User: A lone tryptophan, beside a proline in a loop, marks the site on this target, a PRC-barrel domain-containing protein.

Target sequence: MIQMPPSGFGREILNRPILDGAGDTLGYLSDFIFDPRSGKVVSLLVLISEELDPALLPWPVKKGLLEVPVEEVAEISNAIRLHQ

Starting nanobody: QVQLVESGGGLVQPGGSLRLSCAASGSTSGISFRGWYRQAPGKQRELVAHISGGGSTNYADSVKGRFTISRDNAKNTVYLQMNSLKPEDTAVYYCNERTIRRSSGGRRSVDVYDSWGQGTQVTVSS

The predicted pose of the binder on its target:
Amino acid sequence: MIQMPPSGFGREILNRPILDGAGDTLGYLSDFIFDPRSGKVVSLLVLISEELDPALLPWPVKKGLLEVPVEEVAEISNAIRLHQ
Amino acid sequence: QVQLVESGGGLVQPGGSLRLSCAASGSTSGISFRGWYRQAPGKQRELVAHISGGGSTNYADSVKGRFTISRDNAKNTVYLQMNSLKPEDTAVYYCNERTIRRSSGGRRSVDVYDSWGQGTQVTVSS
């Protein structure tokens, strides 16, 4: 589980690229969903690249954004890398 | 390219259990996920369940609560535990791996690669 402290968590992480296991850009972080009881991030809301059809991907689309469960994240740095 | 080897099918009585295995060899690059589809005679192939590299699962409504998909990354193997089997679960079960990646051919595009196993028969009959 990725821990993100509430103070310091802010708009600077938004728009970071989301990379697949090959290092290619899947899209960009647009928002996230928290569990209000724990304050932990549950999912990333990703604006995917226009050439990707979201129906091909294993994660659902909600309100026009790809909902990627936080468990898919392998590493966070200047980019957010997903497991392969 | 990914090669998929299925095992675990067979004949069982209603209410019984089977565990299917799908071992993969080779490598992929990109977003990939593996799952099980099934096809009964005279019907179209339908999704049963799939699992992503990060462990996200999805199930057909008809199998929720009875089937569990899981992944052992060290063995590069995906399992389908099928409990409370019913005659309507009778079908050939196929393992699939889908990989989606950006094309490297100079234009922004994506390639979709599907690899399929040969299938394993599951028969639920009294």

How do the two meet?

Expert: The target's Trp59 and Pro58 extend a greasy patch formed by Leu56 and Leu57. The nanobody covers it with Ile31 and Phe33 of CDR1, His50 of CDR2, and Ile100 and Val112 of CDR3. CDR2 also hydrogen-bonds to the target's Glu72. Numbering runs sequentially along each chain, not by an antibody scheme. All structures and effects here come from computation, not experiment. Each mutant is compared with the baseline, the best design so far.

User: What do Ser29→Thr and Gly55→Arg do together?

Expert: The pair is predicted to be harmless, without improving the baseline. In CDR1, Thr29 rests on the target's Ala22, which serine only brushes. In CDR2, Arg55 stays as marginal to the target's Glu72 as glycine, despite its opposite charge.

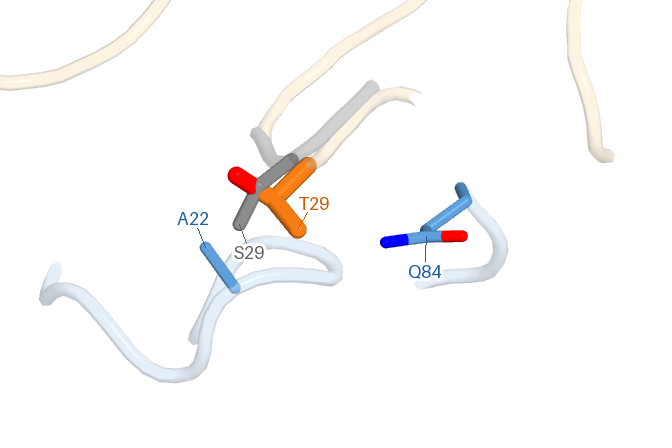
Ser29→Thr near Ala22 and Gln84, with the old side chain gray, the new one orange and target residues blue. Only one of the repeated predictions is pictured each time, with dashes for its possible hydrogen bonds; the text counts only contacts that most of the models share.

User: What about Phe33→Tyr in CDR1?

Expert: The modelled interaction gets stronger, and this mutant becomes the baseline. Phenylalanine lies against the target's Pro58. Tyrosine keeps that contact, reaches Leu56 and Leu57, and hydrogen-bonds to the Leu56 backbone. Its hydroxyl seems to find a polar foothold within a greasy patch.

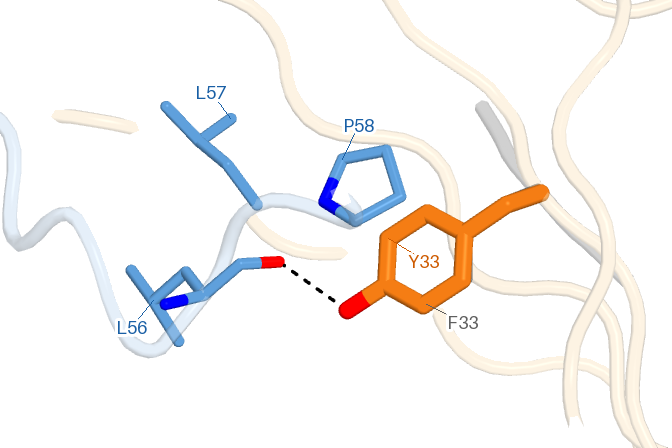
Phe33→Tyr beside the target's Leu56, Leu57 and Pro58.

User: And Gly54→Tyr in CDR2?

Expert: Predicted binding is essentially unchanged, so glycine stays. Its backbone hydrogen bond to the target's Glu72 gives way to tyrosine contacts with His83 and Gln84, while neighboring contacts shift. The gains and losses may simply cancel.

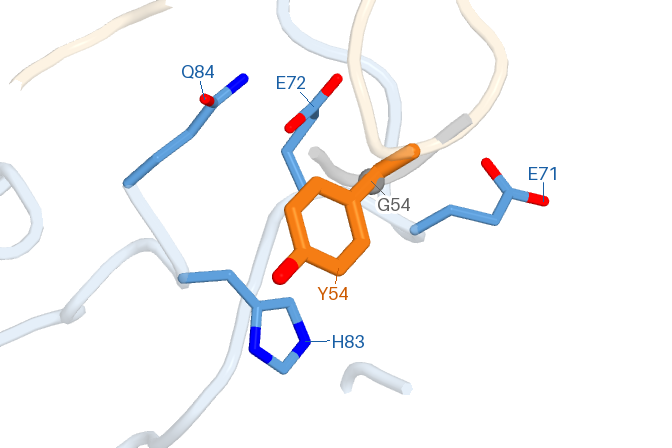
Gly54→Tyr with the target's Glu71, Glu72, His83 and Gln84.

User: How does Arg102→Lys in CDR3 fare?

Expert: It is predicted to be harmless, and the baseline stands. Like arginine, lysine lies against the target's Asp24, hydrogen-bonds to Ser49 and the Thr25 backbone, and forms a salt bridge with Glu51. Either long, positive side chain appears to serve.

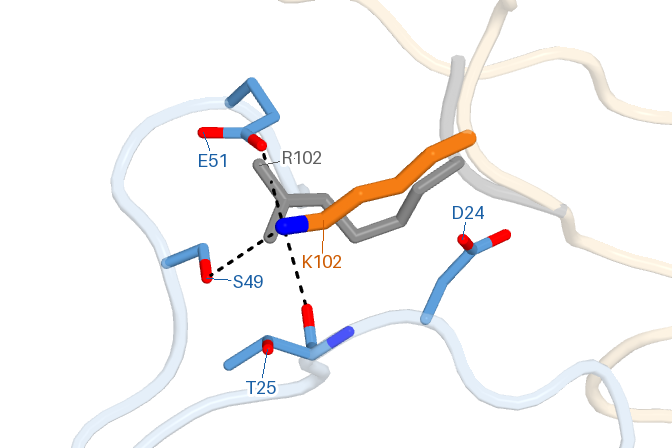
Arg102→Lys among the target's Asp24, Thr25, Ser49 and Glu51.

User: What happens with Tyr33→Ile?

Expert: That is a large predicted loss, and tyrosine stays. The mutant cannot be placed reliably on the target, so its contacts are unknown. Isoleucine lacks both the ring that covers the target's Leu56 to Pro58 and the hydroxyl, which plausibly explains the result.

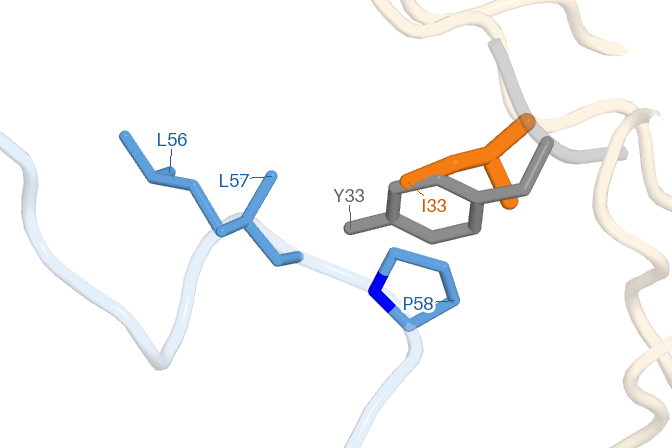
Tyr33→Ile by the target's Leu56, Leu57 and Pro58.

User: And Gly30→Gln in CDR1?

Expert: Predicted binding is sharply reduced, so it is dropped. Glycine only skims the target's Asp20, Gly21, Ala22 and Gln84, yet with glutamine no dependable binding arrangement emerges. Perhaps a side chain does not fit, or the loop needs glycine's backbone freedom.

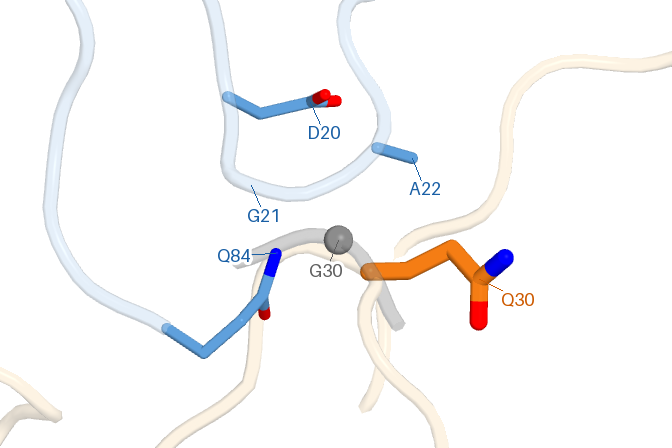
Gly30→Gln near the target's Asp20, Gly21, Ala22 and Gln84.

User: What does Ser32→Glu do in the same loop?

Expert: It gives a poorer predicted binder and is not kept. Both residues merely graze the target's Gln84, so the contacts don't explain the loss. Added negative charge may be unwelcome at this acidic site.

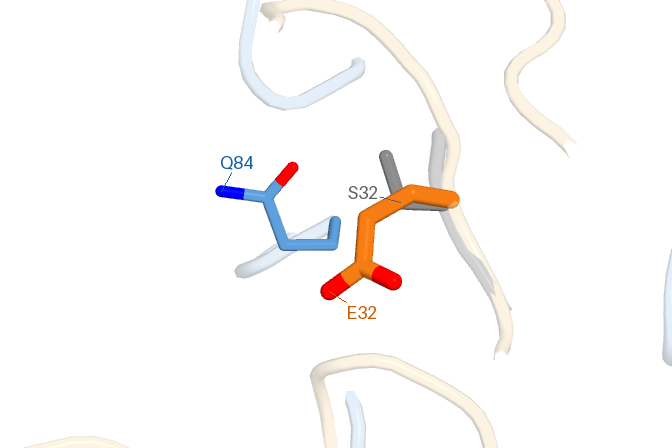
Ser32→Glu next to the target's Gln84.

User: How about Ser56→Asn together with Arg102→Lys?

Expert: The modelled interaction gets much weaker, and neither is kept. In the baseline, CDR2's Ser56 hydrogen-bonds to the target's Glu72 and Arg102 pairs with Glu51, but the mutant's placement is too uncertain to read. Lysine alone is tolerated, so suspicion falls on asparagine, whose larger amide may not replace serine's hydroxyl.

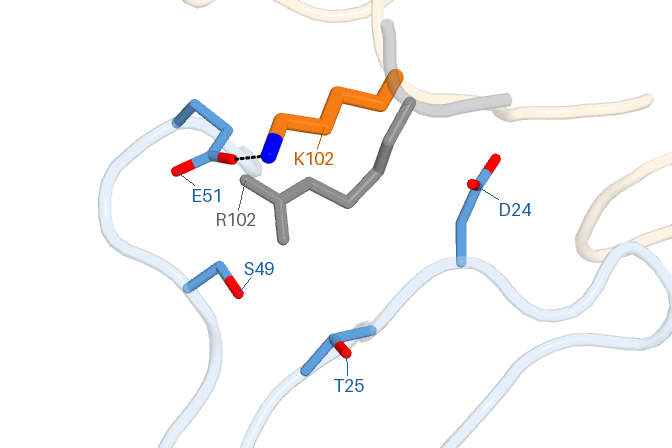
Arg102→Lys, one of the paired substitutions, with the target's Asp24, Thr25, Ser49 and Glu51.

User: And Val112→Thr in CDR3?

Expert: It is predicted to be very harmful, so valine remains. Valine sits against the target's Leu56, whereas the threonine mutant has no trustworthy modelled position. Threonine has a similar shape but swaps a methyl for a hydroxyl, suggesting that this contact needs to be nonpolar.

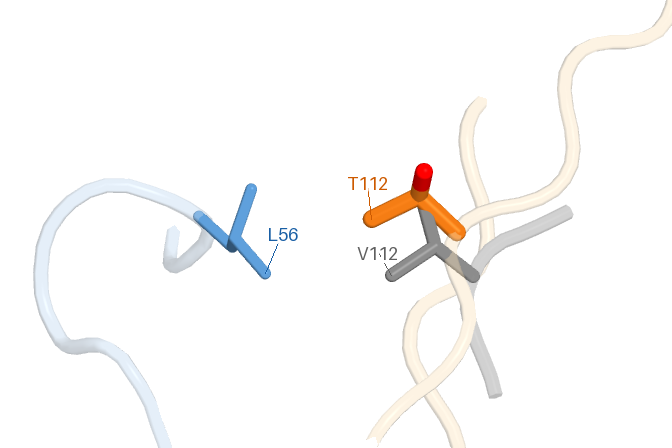
Val112→Thr beside the target's Leu56.

User: What about Thr28→Ile in CDR1?

Expert: This is a large predicted gain, and the new baseline. Threonine hardly meets the target's Gln84, but Ile28 hydrogen-bonds to it through its backbone. The nanobody's Gly30 and Ser32 also bond to Gln84, and Ser29 settles on Ala22, though Ile31 leaves the target's Leu26. Since the new contacts do not involve the isoleucine side chain, it probably acts by reseating the loop.

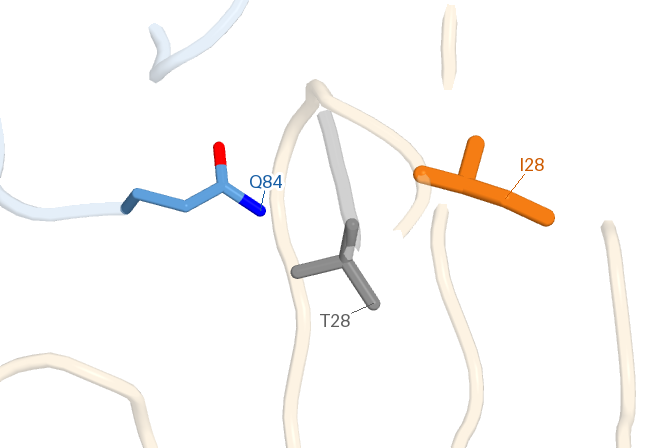
Thr28→Ile near the target's Gln84.

User: How do Ser52→Ala and Ile100→Val fare together?

Expert: The mutant is a better predicted binder, and both are carried forward. In CDR2, position 52 trades a hydrogen bond to the target's Glu72 for contact with Trp59. The Gly55 backbone now bonds to Glu72, and the nanobody's Ser56 bonds to Trp59 and lies against Pro69. In CDR3, Val100 keeps isoleucine's contacts with the target's Leu56 and Leu57. Smaller side chains may allow a closer fit, but neither substitution can be credited alone.

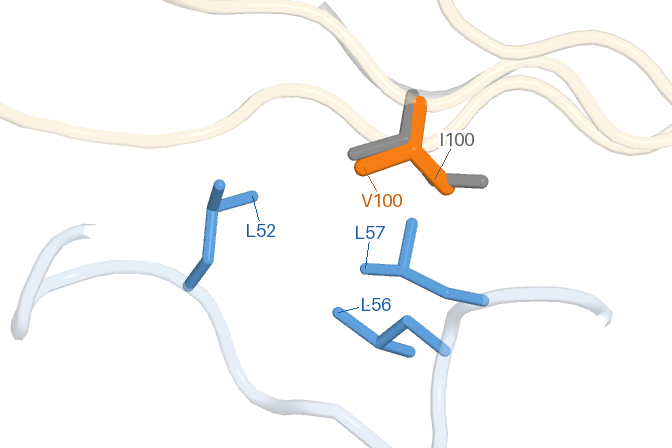
Ile100→Val with the target's Leu52, Leu56 and Leu57.

User: What does Tyr33→Met do?

Expert: Predicted binding is reduced, and the baseline holds. Methionine still touches the target's Leu57 and Pro58 but cannot supply tyrosine's hydrogen bond to the Leu56 backbone. The nanobody's Ser32 and Val112 also lose their hold on Gln84 and Leu56 respectively, although Ala52 gains Pro58.

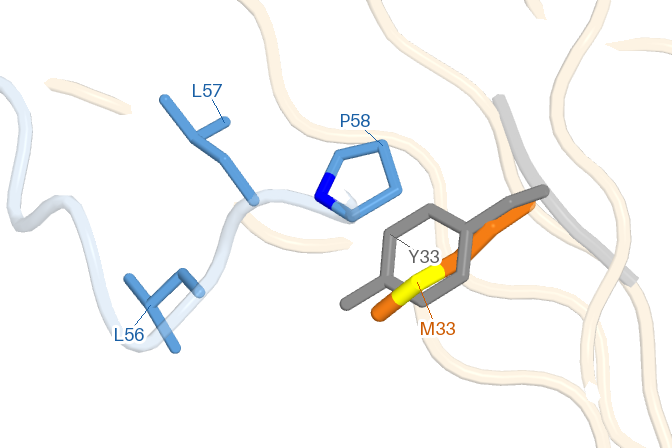
Tyr33→Met against the target's Leu56, Leu57 and Pro58.

User: And Tyr33→Ile on the present baseline?

Expert: It is predicted to be harmful, though less severely than before, and is not adopted. Isoleucine retains only the target's Pro58, giving up Leu57 and the bond to Leu56. With phenylalanine and methionine also behind tyrosine, nonpolar bulk alone seems insufficient here.

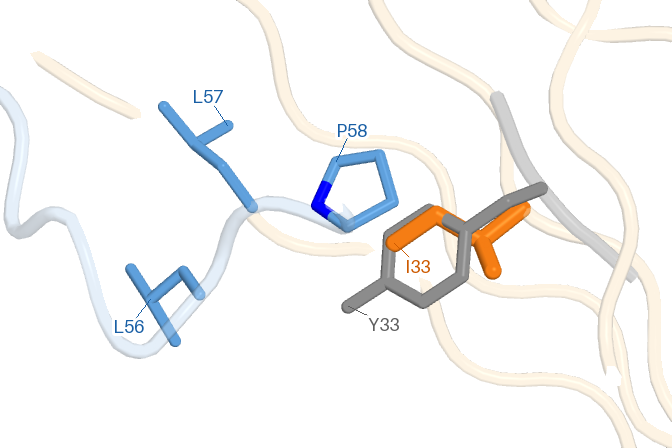
Tyr33→Ile alongside the target's Leu56, Leu57 and Pro58.

User: What about Gly30→Ser with Val100→Phe?

Expert: Together they bring a large predicted loss, and both are discarded. Gly30 makes backbone hydrogen bonds to the target's Gly21 and Gln84, while serine just brushes Gln84. Its neighbors Ile28, Ser29 and Ile31 lose contacts too. Phe100 still lies on the target's Leu56 and Leu57. The loosened CDR1 echoes the glutamine result at position 30, but phenylalanine's bulk could also be responsible.

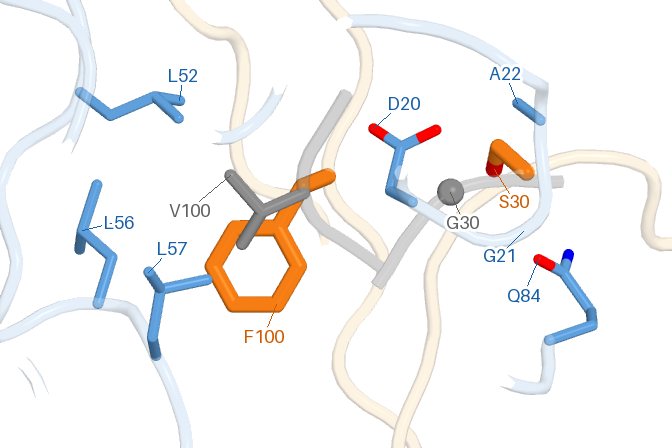
Gly30→Ser and Val100→Phe with the target's Asp20, Gly21, Ala22, Leu52, Leu56, Leu57 and Gln84.

User: And Arg101→Lys in CDR3?

Expert: The modelled interaction stays about the same, as does the baseline. Arginine only grazes the target's Ala22 and lysine makes no lasting contact, so there seems little to lose.

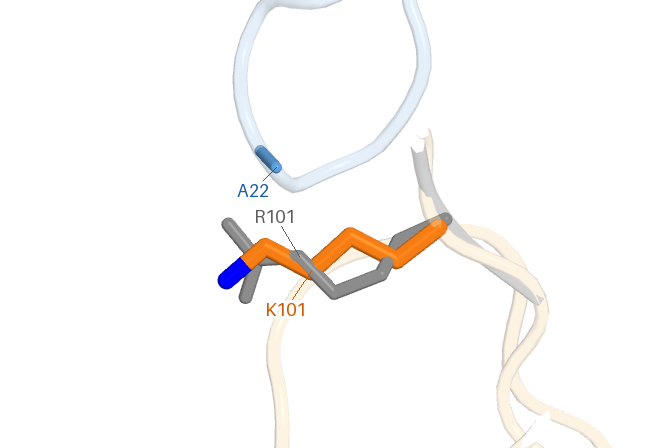
Arg101→Lys near the target's Ala22.

User: What happens with Ala52→Asn?

Expert: The modelled interaction gets weaker, so alanine stays. Asparagine adds the target's Pro58 and Glu72 to alanine's contact with Trp59, and the nanobody's His50 gains a bond to the Pro58 backbone. However, Ser56 loses its bond to Trp59. A larger polar group may crowd this spot despite touching more of it.

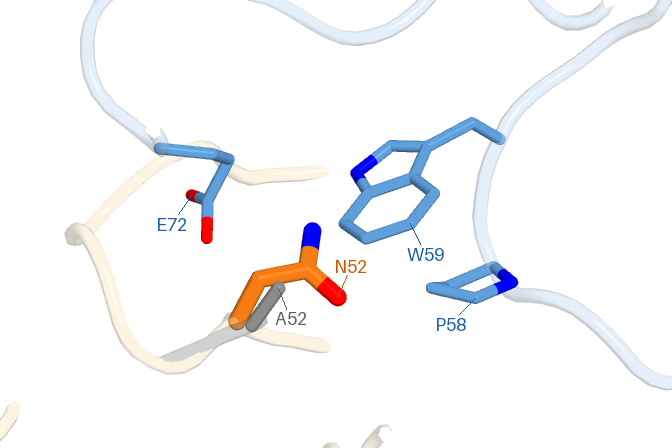
Ala52→Asn among the target's Pro58, Trp59 and Glu72.

User: Which design is best overall?

Expert: The one carrying Thr28→Ile, Phe33→Tyr, Ser52→Ala and Ile100→Val. It is a far better predicted binder than the start, with a confidently modelled interface.

Its sequence is: QVQLVESGGGLVQPGGSLRLSCAASGSISGISYRGWYRQAPGKQRELVAHIAGGGSTNYADSVKGRFTISRDNAKNTVYLQMNSLKPEDTAVYYCNERTVRRSSGGRRSVDVYDSWGQGTQVTVSS

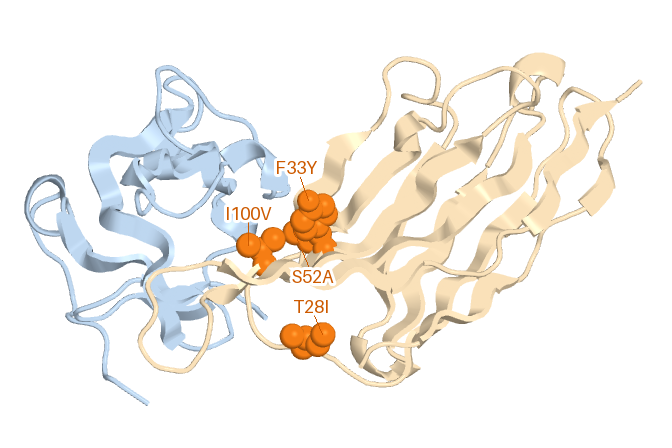
The final complex, with the target pale blue, the nanobody pale orange and side chains that differ from the start as orange spheres.

User: What does this target want from a binder?

Expert: The predictions favor nonpolar cover over the target's Leu56 to Trp59, supplied by the nanobody's Ile31, Val100 and Val112, with His50 on Pro58. Tyrosine is preferred at position 33, apparently because it both covers this patch and bonds to its backbone.

Around that core, they favor loops close enough to make hydrogen bonds. CDR1 meets the target's Gly21 and Gln84 best with isoleucine at 28, glycine at 30 and serine at 32. CDR2 suits small residues, with Ala52 against Trp59 and Ser56 bonding to Trp59 and Glu72. Positions 101 and 102 accept arginine or lysine, and 54 tolerates tyrosine without benefit.

The predictions argue against aliphatic residues at 33, glutamate at 32, threonine at 112, asparagine at 52 and probably 56, and glutamine or possibly any side chain at 30.